# Refining a helical minibinder against a TfoX N-terminal domain protein

The starting design was a 71-residue minibinder of four helices, modelled against a bacterial TfoX N-terminal domain-containing protein. All structures here, and every verdict on whether binding rose, fell or held steady, came from computation rather than measurement.

Target sequence: MGTKGKTEASSFFWKTAEELMGRPDISEGTLMGFPCLRRVDGGFFATCDHRSGHLIVKLSRERVQEIITQGQGEPFAPAGRVFKEWALVEQRDTKKWQDLMDEAIQFVGGANR

Starting binder sequence: SRRAEIERLAYLIMNGFNPEYGEYYEKYLAIKRGTAAGLELSEELVAFLNSPEFEEEVRAAEEMAEVLLND

Modelled complex:
């Protein structure tokens, strides 16, 4: 009942996010009982699939489509329908995931303007 | 109705992320509607379903459901 913790499956994601967790404008939140990353001023921008550890990241719909077209990610469809502003990224790559999370931080922060 | 569609999609979203949360949402709705008689609801579970933390999860899932309906 309640929040599940970080698992071995999610360890790569959380190691990759370690530097972000030190920033005062970034915090850990909860999405559907699993820990996720959010800006302190609002938006959730990244988490991982608790079973696979794959990155789930929020980006503009144009950027998501670009990532999918380039073969760098897949549609995210937890309800059987595609969320056009979320991408699922399976290939574990520390630098790539950090860059995508930096993009996501800017994307959700821009919505505050 | 649109409300019923939101509830159906919010259930699918929660359940897709976390099956326990799909079950929690069904029970949450039953409590809200006064139709929870006969369900297995411990005092601890009821307190959780009424908690601000769970209400935030409901809000998130229903907002995601609205995104899908507006798309």
């Amino acid at each position: 009942m309640g929040t599940k913790g970080k698992t071995e499956a999610s360890s790569f994601f959380w190691k990759t996010a370690e530097e972000l967790m030190g920033r005062p404008d970034i915090s850990e939140g909860t999405l559907m009982g699993f820990p996720c990353l959010r800006r302190v001023d609002g938006g959730f921008f990244a988490t991982c699939d608790h079973r696979s550890g794959h990155l789930i990241v929020k980006l503009s719909r144009e950027r998501v489509q670009e990532i999918i077209t380039q073969g760098q990610g897949e549609p995210f469809a937890p309800a059987g329908r595609v969320f056009k502003e979320w991408a699922l990224v399976e290939q574990r790559d520390t630098k790539k995931w950090q860059d995508l999370m930096d993009e996501a931080i800017q994307f959700v922060g821009g919505a505050n303007r | 109705s649109r409300r019923a569609e939101i509830e159906r999609l919010a259930y699918l979203i929660m359940n897709g992320f976390n099956p326990e949360y799909g079950e929690y949402y069904e029970k949450y709705l039953a409590i809200k509607r006064g139709t929870a008689a006969g369900l297995e609801l411990s005092e601890e579970l009821v307190a959780f379903l009424n908690s601000p933390e769970f209400e935030e999860e409901v809000r998130a899932a229903e907002e995601m459901a609205e995104v899908l309906l507006n798309d």

The binder gathered around target residues T30 to F34. Binder residues M14, F17, Y21, E57 and A61 all touched target M32, while N18 and E57 hydrogen-bonded to its backbone. Nearby, binder I13, M64 and L68 met target F83, and the binder's terminal D71 formed salt bridges with target R61 and K84. Helix 3 rested against the target's N-terminus.

Each trial was built on, and compared with, the baseline, meaning the best design up to that point. Residues belong to the binder unless labelled as the target's.

## The surface around target M32 and A79

Trial 1 combined L12V, E20L and E57L. L12 had touched target A79, E20 had formed a salt bridge with target K4, and E57 had lain along target T30 to M32, hydrogen-bonding to the backbone of target M32 and G33. Predicted binding was far weaker, and no reliable pose emerged. Leucine can make neither glutamate's polar contacts, a plausible cause, although the mutations were not separated.

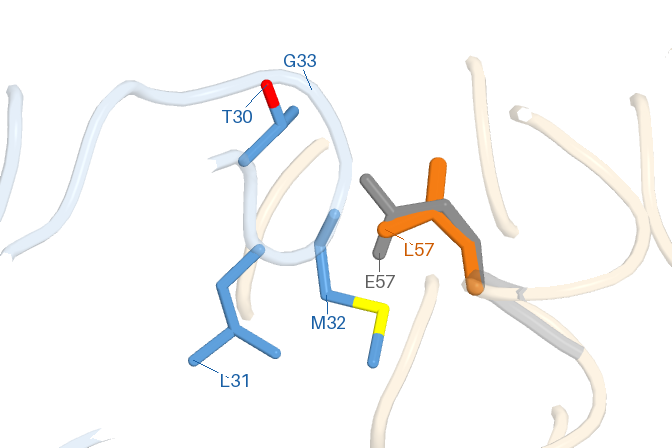
E57L laid onto the earlier pose beside target T30 to G33, with the old side chain gray, the new one orange and target residues blue. Only one of the repeated predictions is pictured each time, with dashes for its possible hydrogen bonds; some don't hold up in repeat predictions, and the text doesn't count them.

Trial 2 introduced G16S, F48H and D71L. G16 in helix 1 had only grazed target R51 and P78, F48 had rested on target M1 and G2, and D71 had held its two salt bridges. The set was predicted to be harmless but no improvement, so it was not kept. S16 touched target P78 and A79 and hydrogen-bonded to the latter's backbone, whereas H48 and L71 made no lasting contact. Elsewhere F17 and V67 gained contacts while L12 and N18 lost theirs, so gains and losses may have cancelled.

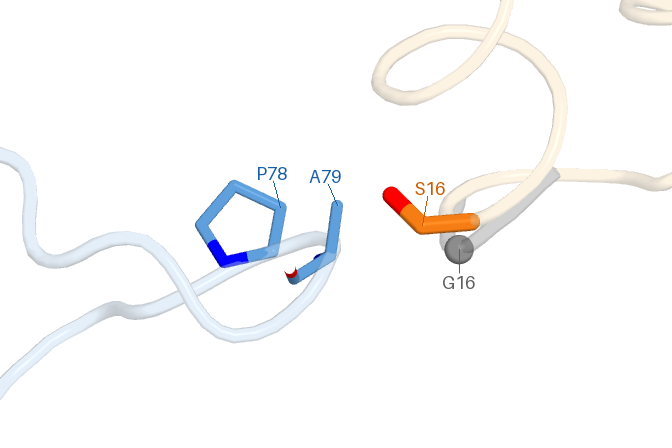
G16S beside target P78 and A79.

Trial 3 made Y21A, L45K and A61M. Y21 in helix 2 had covered target M32 and G33, L45 had touched target M1, and A61 in helix 4 had met target M32. The variant was predicted to bind far worse and could not be placed with confidence. Removing a ring on one side of target M32 while adding bulk on another may have spoiled the fit around it.

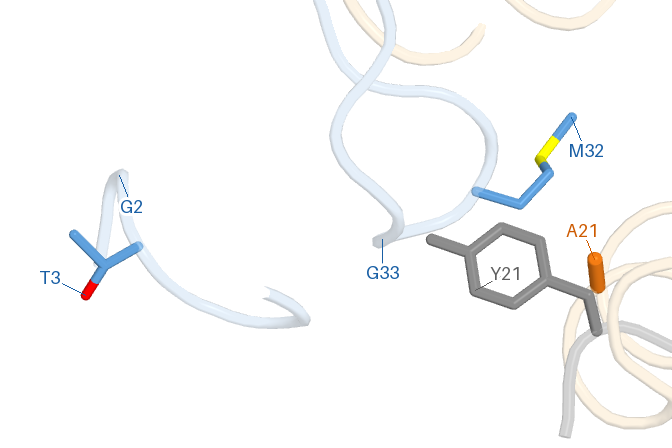
Y21A with target G2, T3, M32 and G33.

Trial 4 paired Y21Q with E57A, changing two residues that had both contacted target M32 and G33. The pair was computed to be strongly unfavorable, leaving no dependable pose. The loss of aromatic packing, of the carboxylate's backbone hydrogen bonds, or of both could account for this.

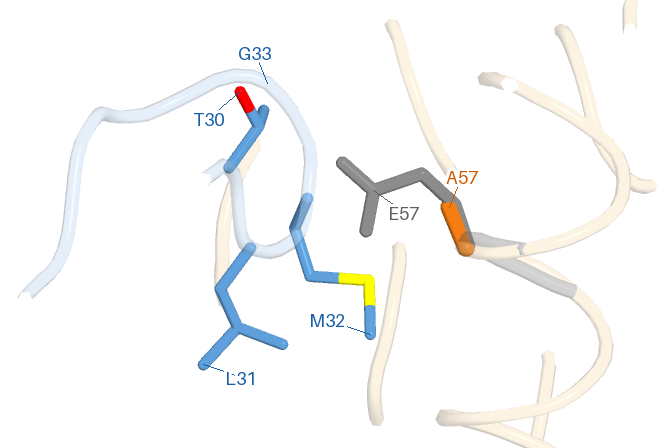
E57A superimposed on the earlier pose, with target T30 to G33.

Trial 5 combined I13V and N18R. I13 in helix 1 had leaned on target F83, while N18, in the following loop, had bonded to the backbone of target M32 and touched target F34. The predicted effect was strongly negative, and the binder's placement became uncertain. Valine may have fallen short of the ring, or arginine may have been too long for the space asparagine occupied.

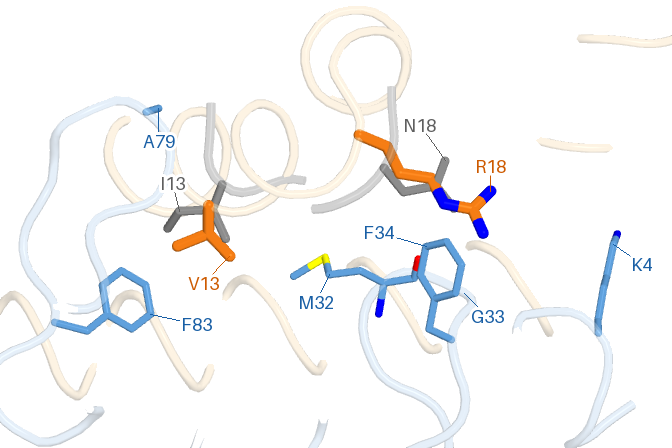
N18R and I13V among target K4, M32, G33, F34, A79 and F83.

Trial 6 tested L12K alone, at the helix 1 position touching target A79. Predicted binding was stronger, and the variant became the baseline. K12 still touched target A79, and E57 exchanged its packing against target T30 for a hydrogen bond. Lysine offers a hydrocarbon stem with a water-compatible tip, which may suit a partly exposed site, though the contacts do not clearly explain the gain.

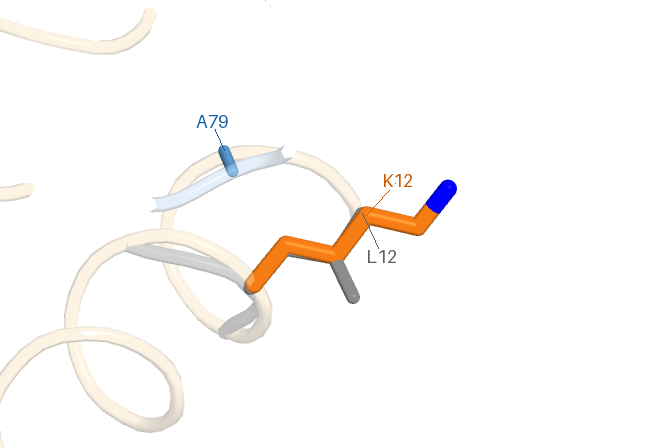
L12K beside target A79.

## Helix 3, its neighboring loop and the central contacts

Trial 7 made L41I in a loop position that had no stable contact with the target. Predicted binding was essentially unchanged, and leucine stayed. I41 made no stable contact either, as might be expected of a conservative exchange outside the interface.

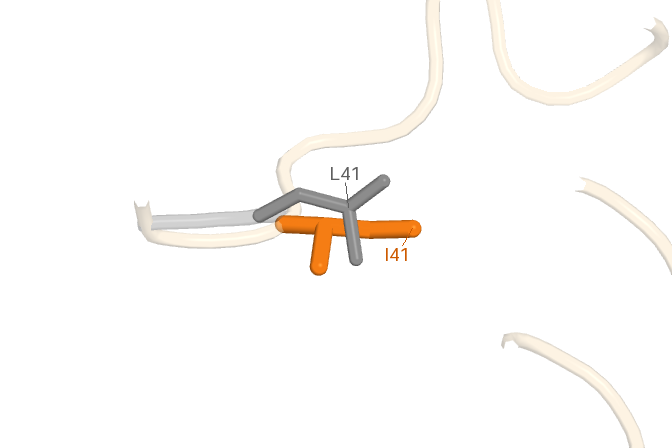
L41I, with no target residue near enough to be drawn.

Trial 8 joined N18F to E57L. In this baseline N18 only brushed target M32, while E57 touched target L31 and hydrogen-bonded to target T30 and the backbone of target M32. The variant was predicted to bind far worse, with no trustworthy pose. Both replacements were nonpolar, and may have covered target backbone groups without offering them hydrogen-bond partners.

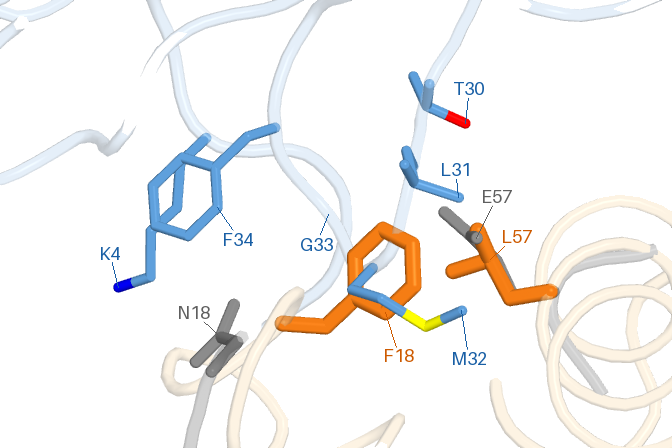
E57L and N18F laid onto the earlier pose, with target K4 and T30 to F34.

Trial 9 brought together M14N, E44F and E57F. M14 in helix 1 had pressed against target M32, E44 had no persistent contact in this baseline, and E57 had bonded to target T30 and M32. These mutations were computed to be highly unfavorable, and no convincing complex formed. A likely reason is mismatched chemistry, with a polar group where methionine had packed and a ring where glutamate had accepted hydrogen bonds.

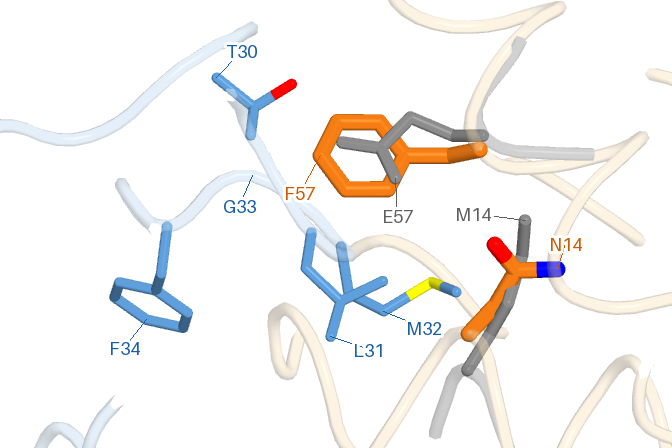
E57F and M14N overlaid on the earlier pose near target T30 to F34.

Trial 10 made Y21V and L45F. Y21 had lain over target M32 and G33, whereas L45 lacked a steady partner in this baseline. Predicted binding was much weaker. V21 still reached target M32 but not target G33, F45 found no partner, and E57 lost its hydrogen bond to target T30. Valine was probably too short to replace the ring, although an effect of L45F cannot be excluded.

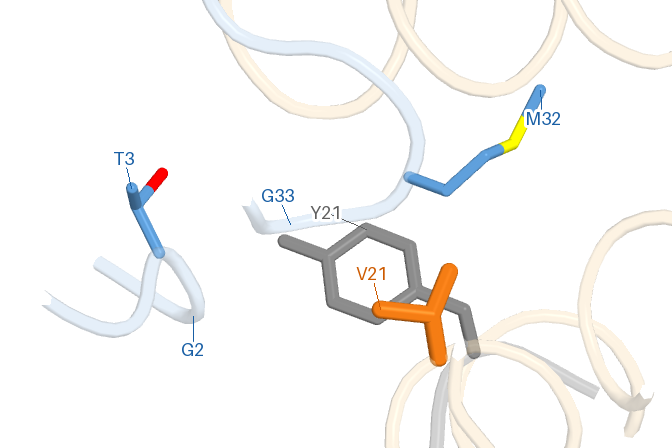
Y21V with target G2, T3, M32 and G33.

## The patch around target L31 and the periphery

Trial 11 combined F17M and E40A. F17 in helix 1 had nestled among target L31, M32, F76 and P78, while the loop residue E40 had made no regular contact. The pair was predicted to be helpful, and both mutations joined K12 in the baseline. M17 kept the ring's partners, added target F34, and hydrogen-bonded through its backbone to target R51. A flexible side chain may have fitted this hydrophobic patch better, but E40A, though still out of contact, could also have contributed.

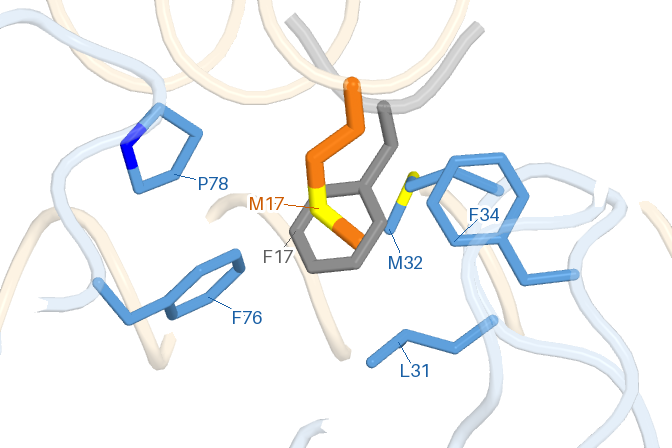
F17M among target L31, M32, F34, F76 and P78.

Trial 12 tested A60H in helix 4, where alanine had scarcely reached target L31 and M32. The predicted effect was negative, and the baseline stood. H60 settled against target L31 and F44, while M17 lost touch with target F34. The new packing may not have repaid that shift, or the cost of partly burying a polar ring.

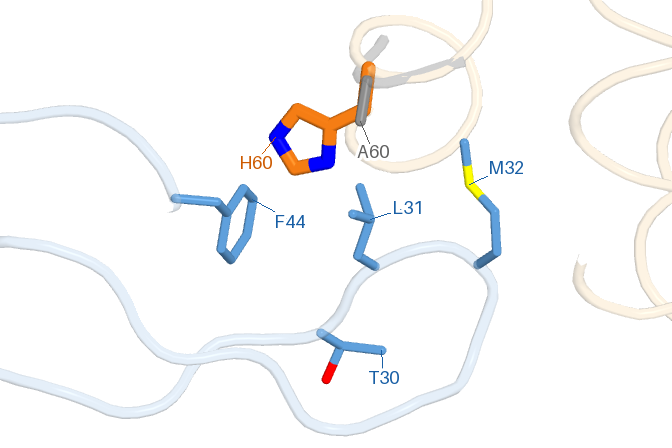
A60H with target T30, L31, M32 and F44.

Trial 13 made F48N in helix 3, at a position with no sustained target contact in this baseline. The mutation was computed to be about neutral and was not carried forward. N48 likewise stayed free of the target, and E57 lost its hydrogen bond to the backbone of target G33. As in trial 2, the phenylalanine appeared dispensable.

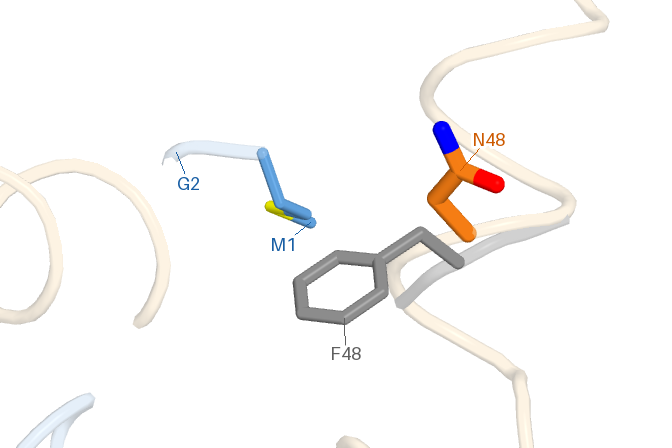
F48N near target M1 and G2.

Trial 14 paired L39K with A60H. The loop residue L39 had no steady partner on the target, and A60 had only skimmed target L31 and M32. This combination was predicted to be very harmful, and it gave no reliable pose. The loss exceeded that from A60H alone, which the contacts do not explain; L39 might have supported the binder's own fold.

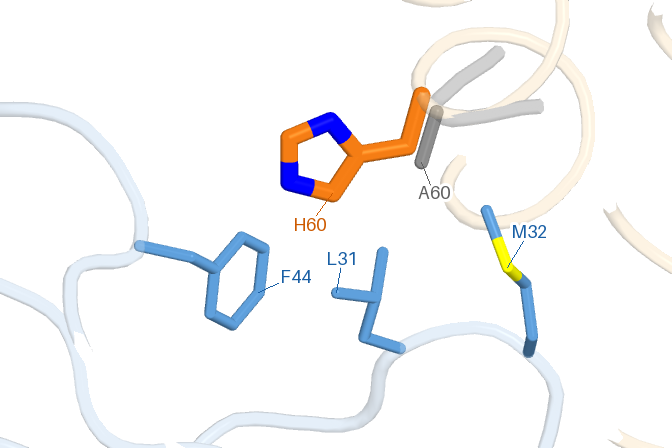
A60H beside target L31, M32 and F44.

## Helix 4, the C-terminus and their neighbors

Trial 15 introduced R33H, A60H and D71Q. R33 in helix 2 had made no lasting contact, A60 had grazed target L31 and M32, and D71 had lain against target K84 in a salt bridge. The variant was predicted to bind better, and all three mutations entered the baseline.

Q71 hydrogen-bonded to the backbone of target V82 and K84, and also held target K84 through packing and a bond from its own backbone. H60 again met target L31 and F44, while H33 stayed out of contact. F48 touched target G2, E57 went from bonding with target T30 to packing against it, and M17 lost target F34. Since A60H alone had been unfavorable, the glutamine amide, which can both donate and accept hydrogen bonds, is a plausible source of the gain, but its effect was not separated from that of R33H.

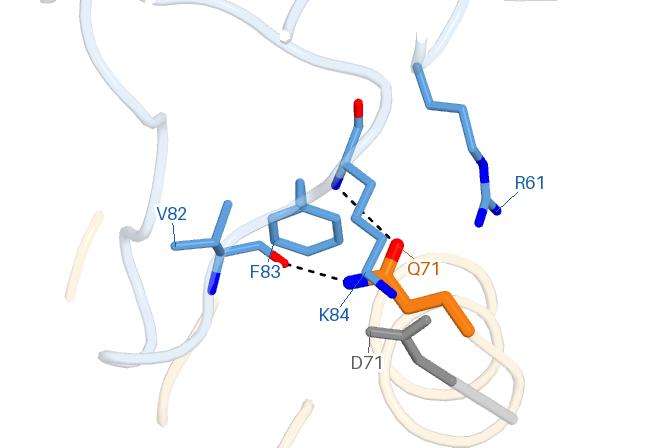
D71Q with target R61, V82, F83 and K84.

Trial 16 made Q71I alone, replacing the residue that had bonded to target V82 and K84. Predicted binding was far weaker, and the complex could not be modelled confidently. Isoleucine's side chain cannot form hydrogen bonds, which suggests that those of glutamine mattered here. Leucine had been tolerated at this position in trial 2, however, so the need may depend on the surrounding mutations, or isoleucine's branching may have fitted poorly.

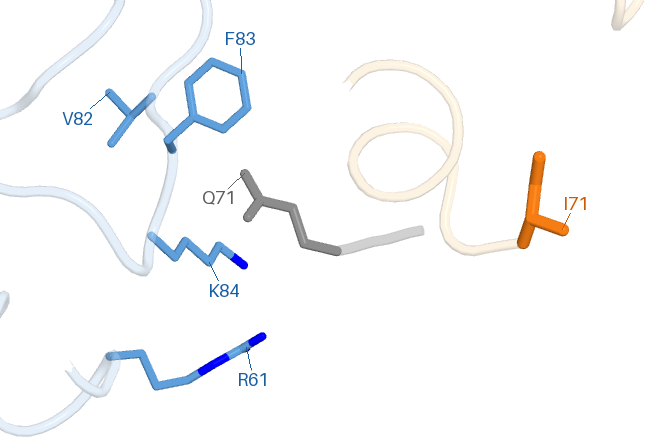
Q71I laid onto the earlier pose, with target R61 and V82 to K84.

Trial 17 combined N18R and H60R. N18 had bonded to the backbone of target M32 and touched target F34, and H60 had rested on target L31 and F44. The predicted effect was strongly negative, with no secure placement of the binder. Long, charged side chains probably suited these largely nonpolar surroundings poorly. N18R had also featured in trial 5, but on neither occasion was it isolated.

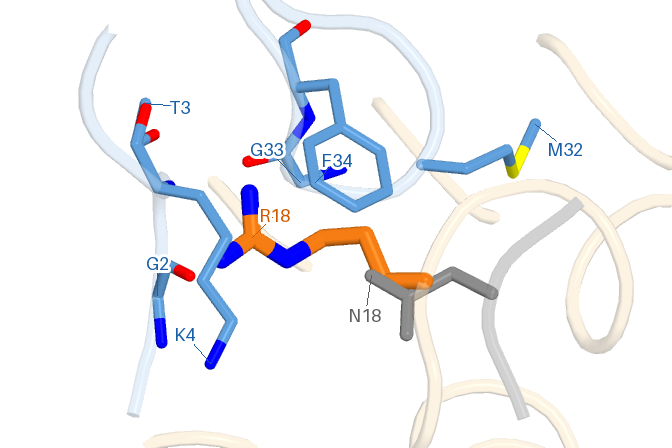
N18R superimposed on the earlier pose, with target G2 to K4 and M32 to F34.

Trial 18 made I13F, V67L and L68I. All three original residues had touched target F83, and L68 had also met target R81 through packing and a hydrogen bond from its own backbone. The set was computed to be highly unfavorable and yielded no dependable pose. Because every replacement remained hydrophobic, shape around target F83 probably mattered as well as chemical class.

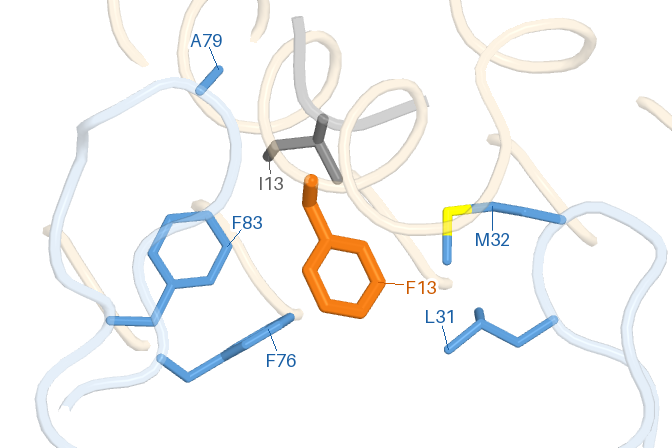
I13F among target L31, M32, F76, A79 and F83.

## The interface as a whole

The best design was the one from trial 15, carrying L12K, F17M, R33H, E40A, A60H and D71Q. It was predicted to bind far better than the starting design, and its interface was modelled with confidence.

Final binder sequence: SRRAEIERLAYKIMNGMNPEYGEYYEKYLAIKHGTAAGLALSEELVAFLNSPEFEEEVRHAEEMAEVLLNQ

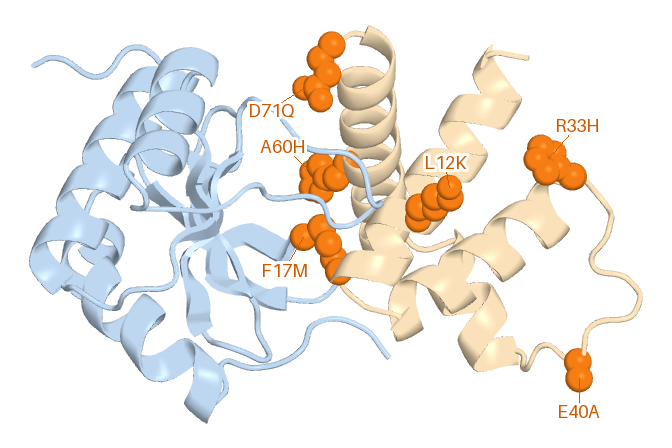
The whole final complex, with the target pale blue, the binder pale orange and side chains that differ from the start as orange spheres.

The predictions favor a binder that surrounds target M32 with nonpolar and aromatic side chains, here M14, M17, Y21 and A61, while N18 and E57 supply hydrogen bonds to the adjacent target backbone. They also favor a closely fitted aliphatic cluster of I13, M64, V67 and L68 on target F83, lysine over leucine at position 12, and, in the final background, an amide at position 71 that reaches the backbone of target V82 and K84. Histidine at position 60 was favorable only in company with R33H and D71Q, whereas positions 41 and 48 tolerated the substitutions tried.

The predictions argue against nonpolar replacements for E57, smaller residues for Y21, bulky ones for N18, isoleucine for Q71, and reshaping the cluster on target F83. Apart from Q71I, these warnings rest on combined mutations, so they identify sensitive regions more firmly than individual causes.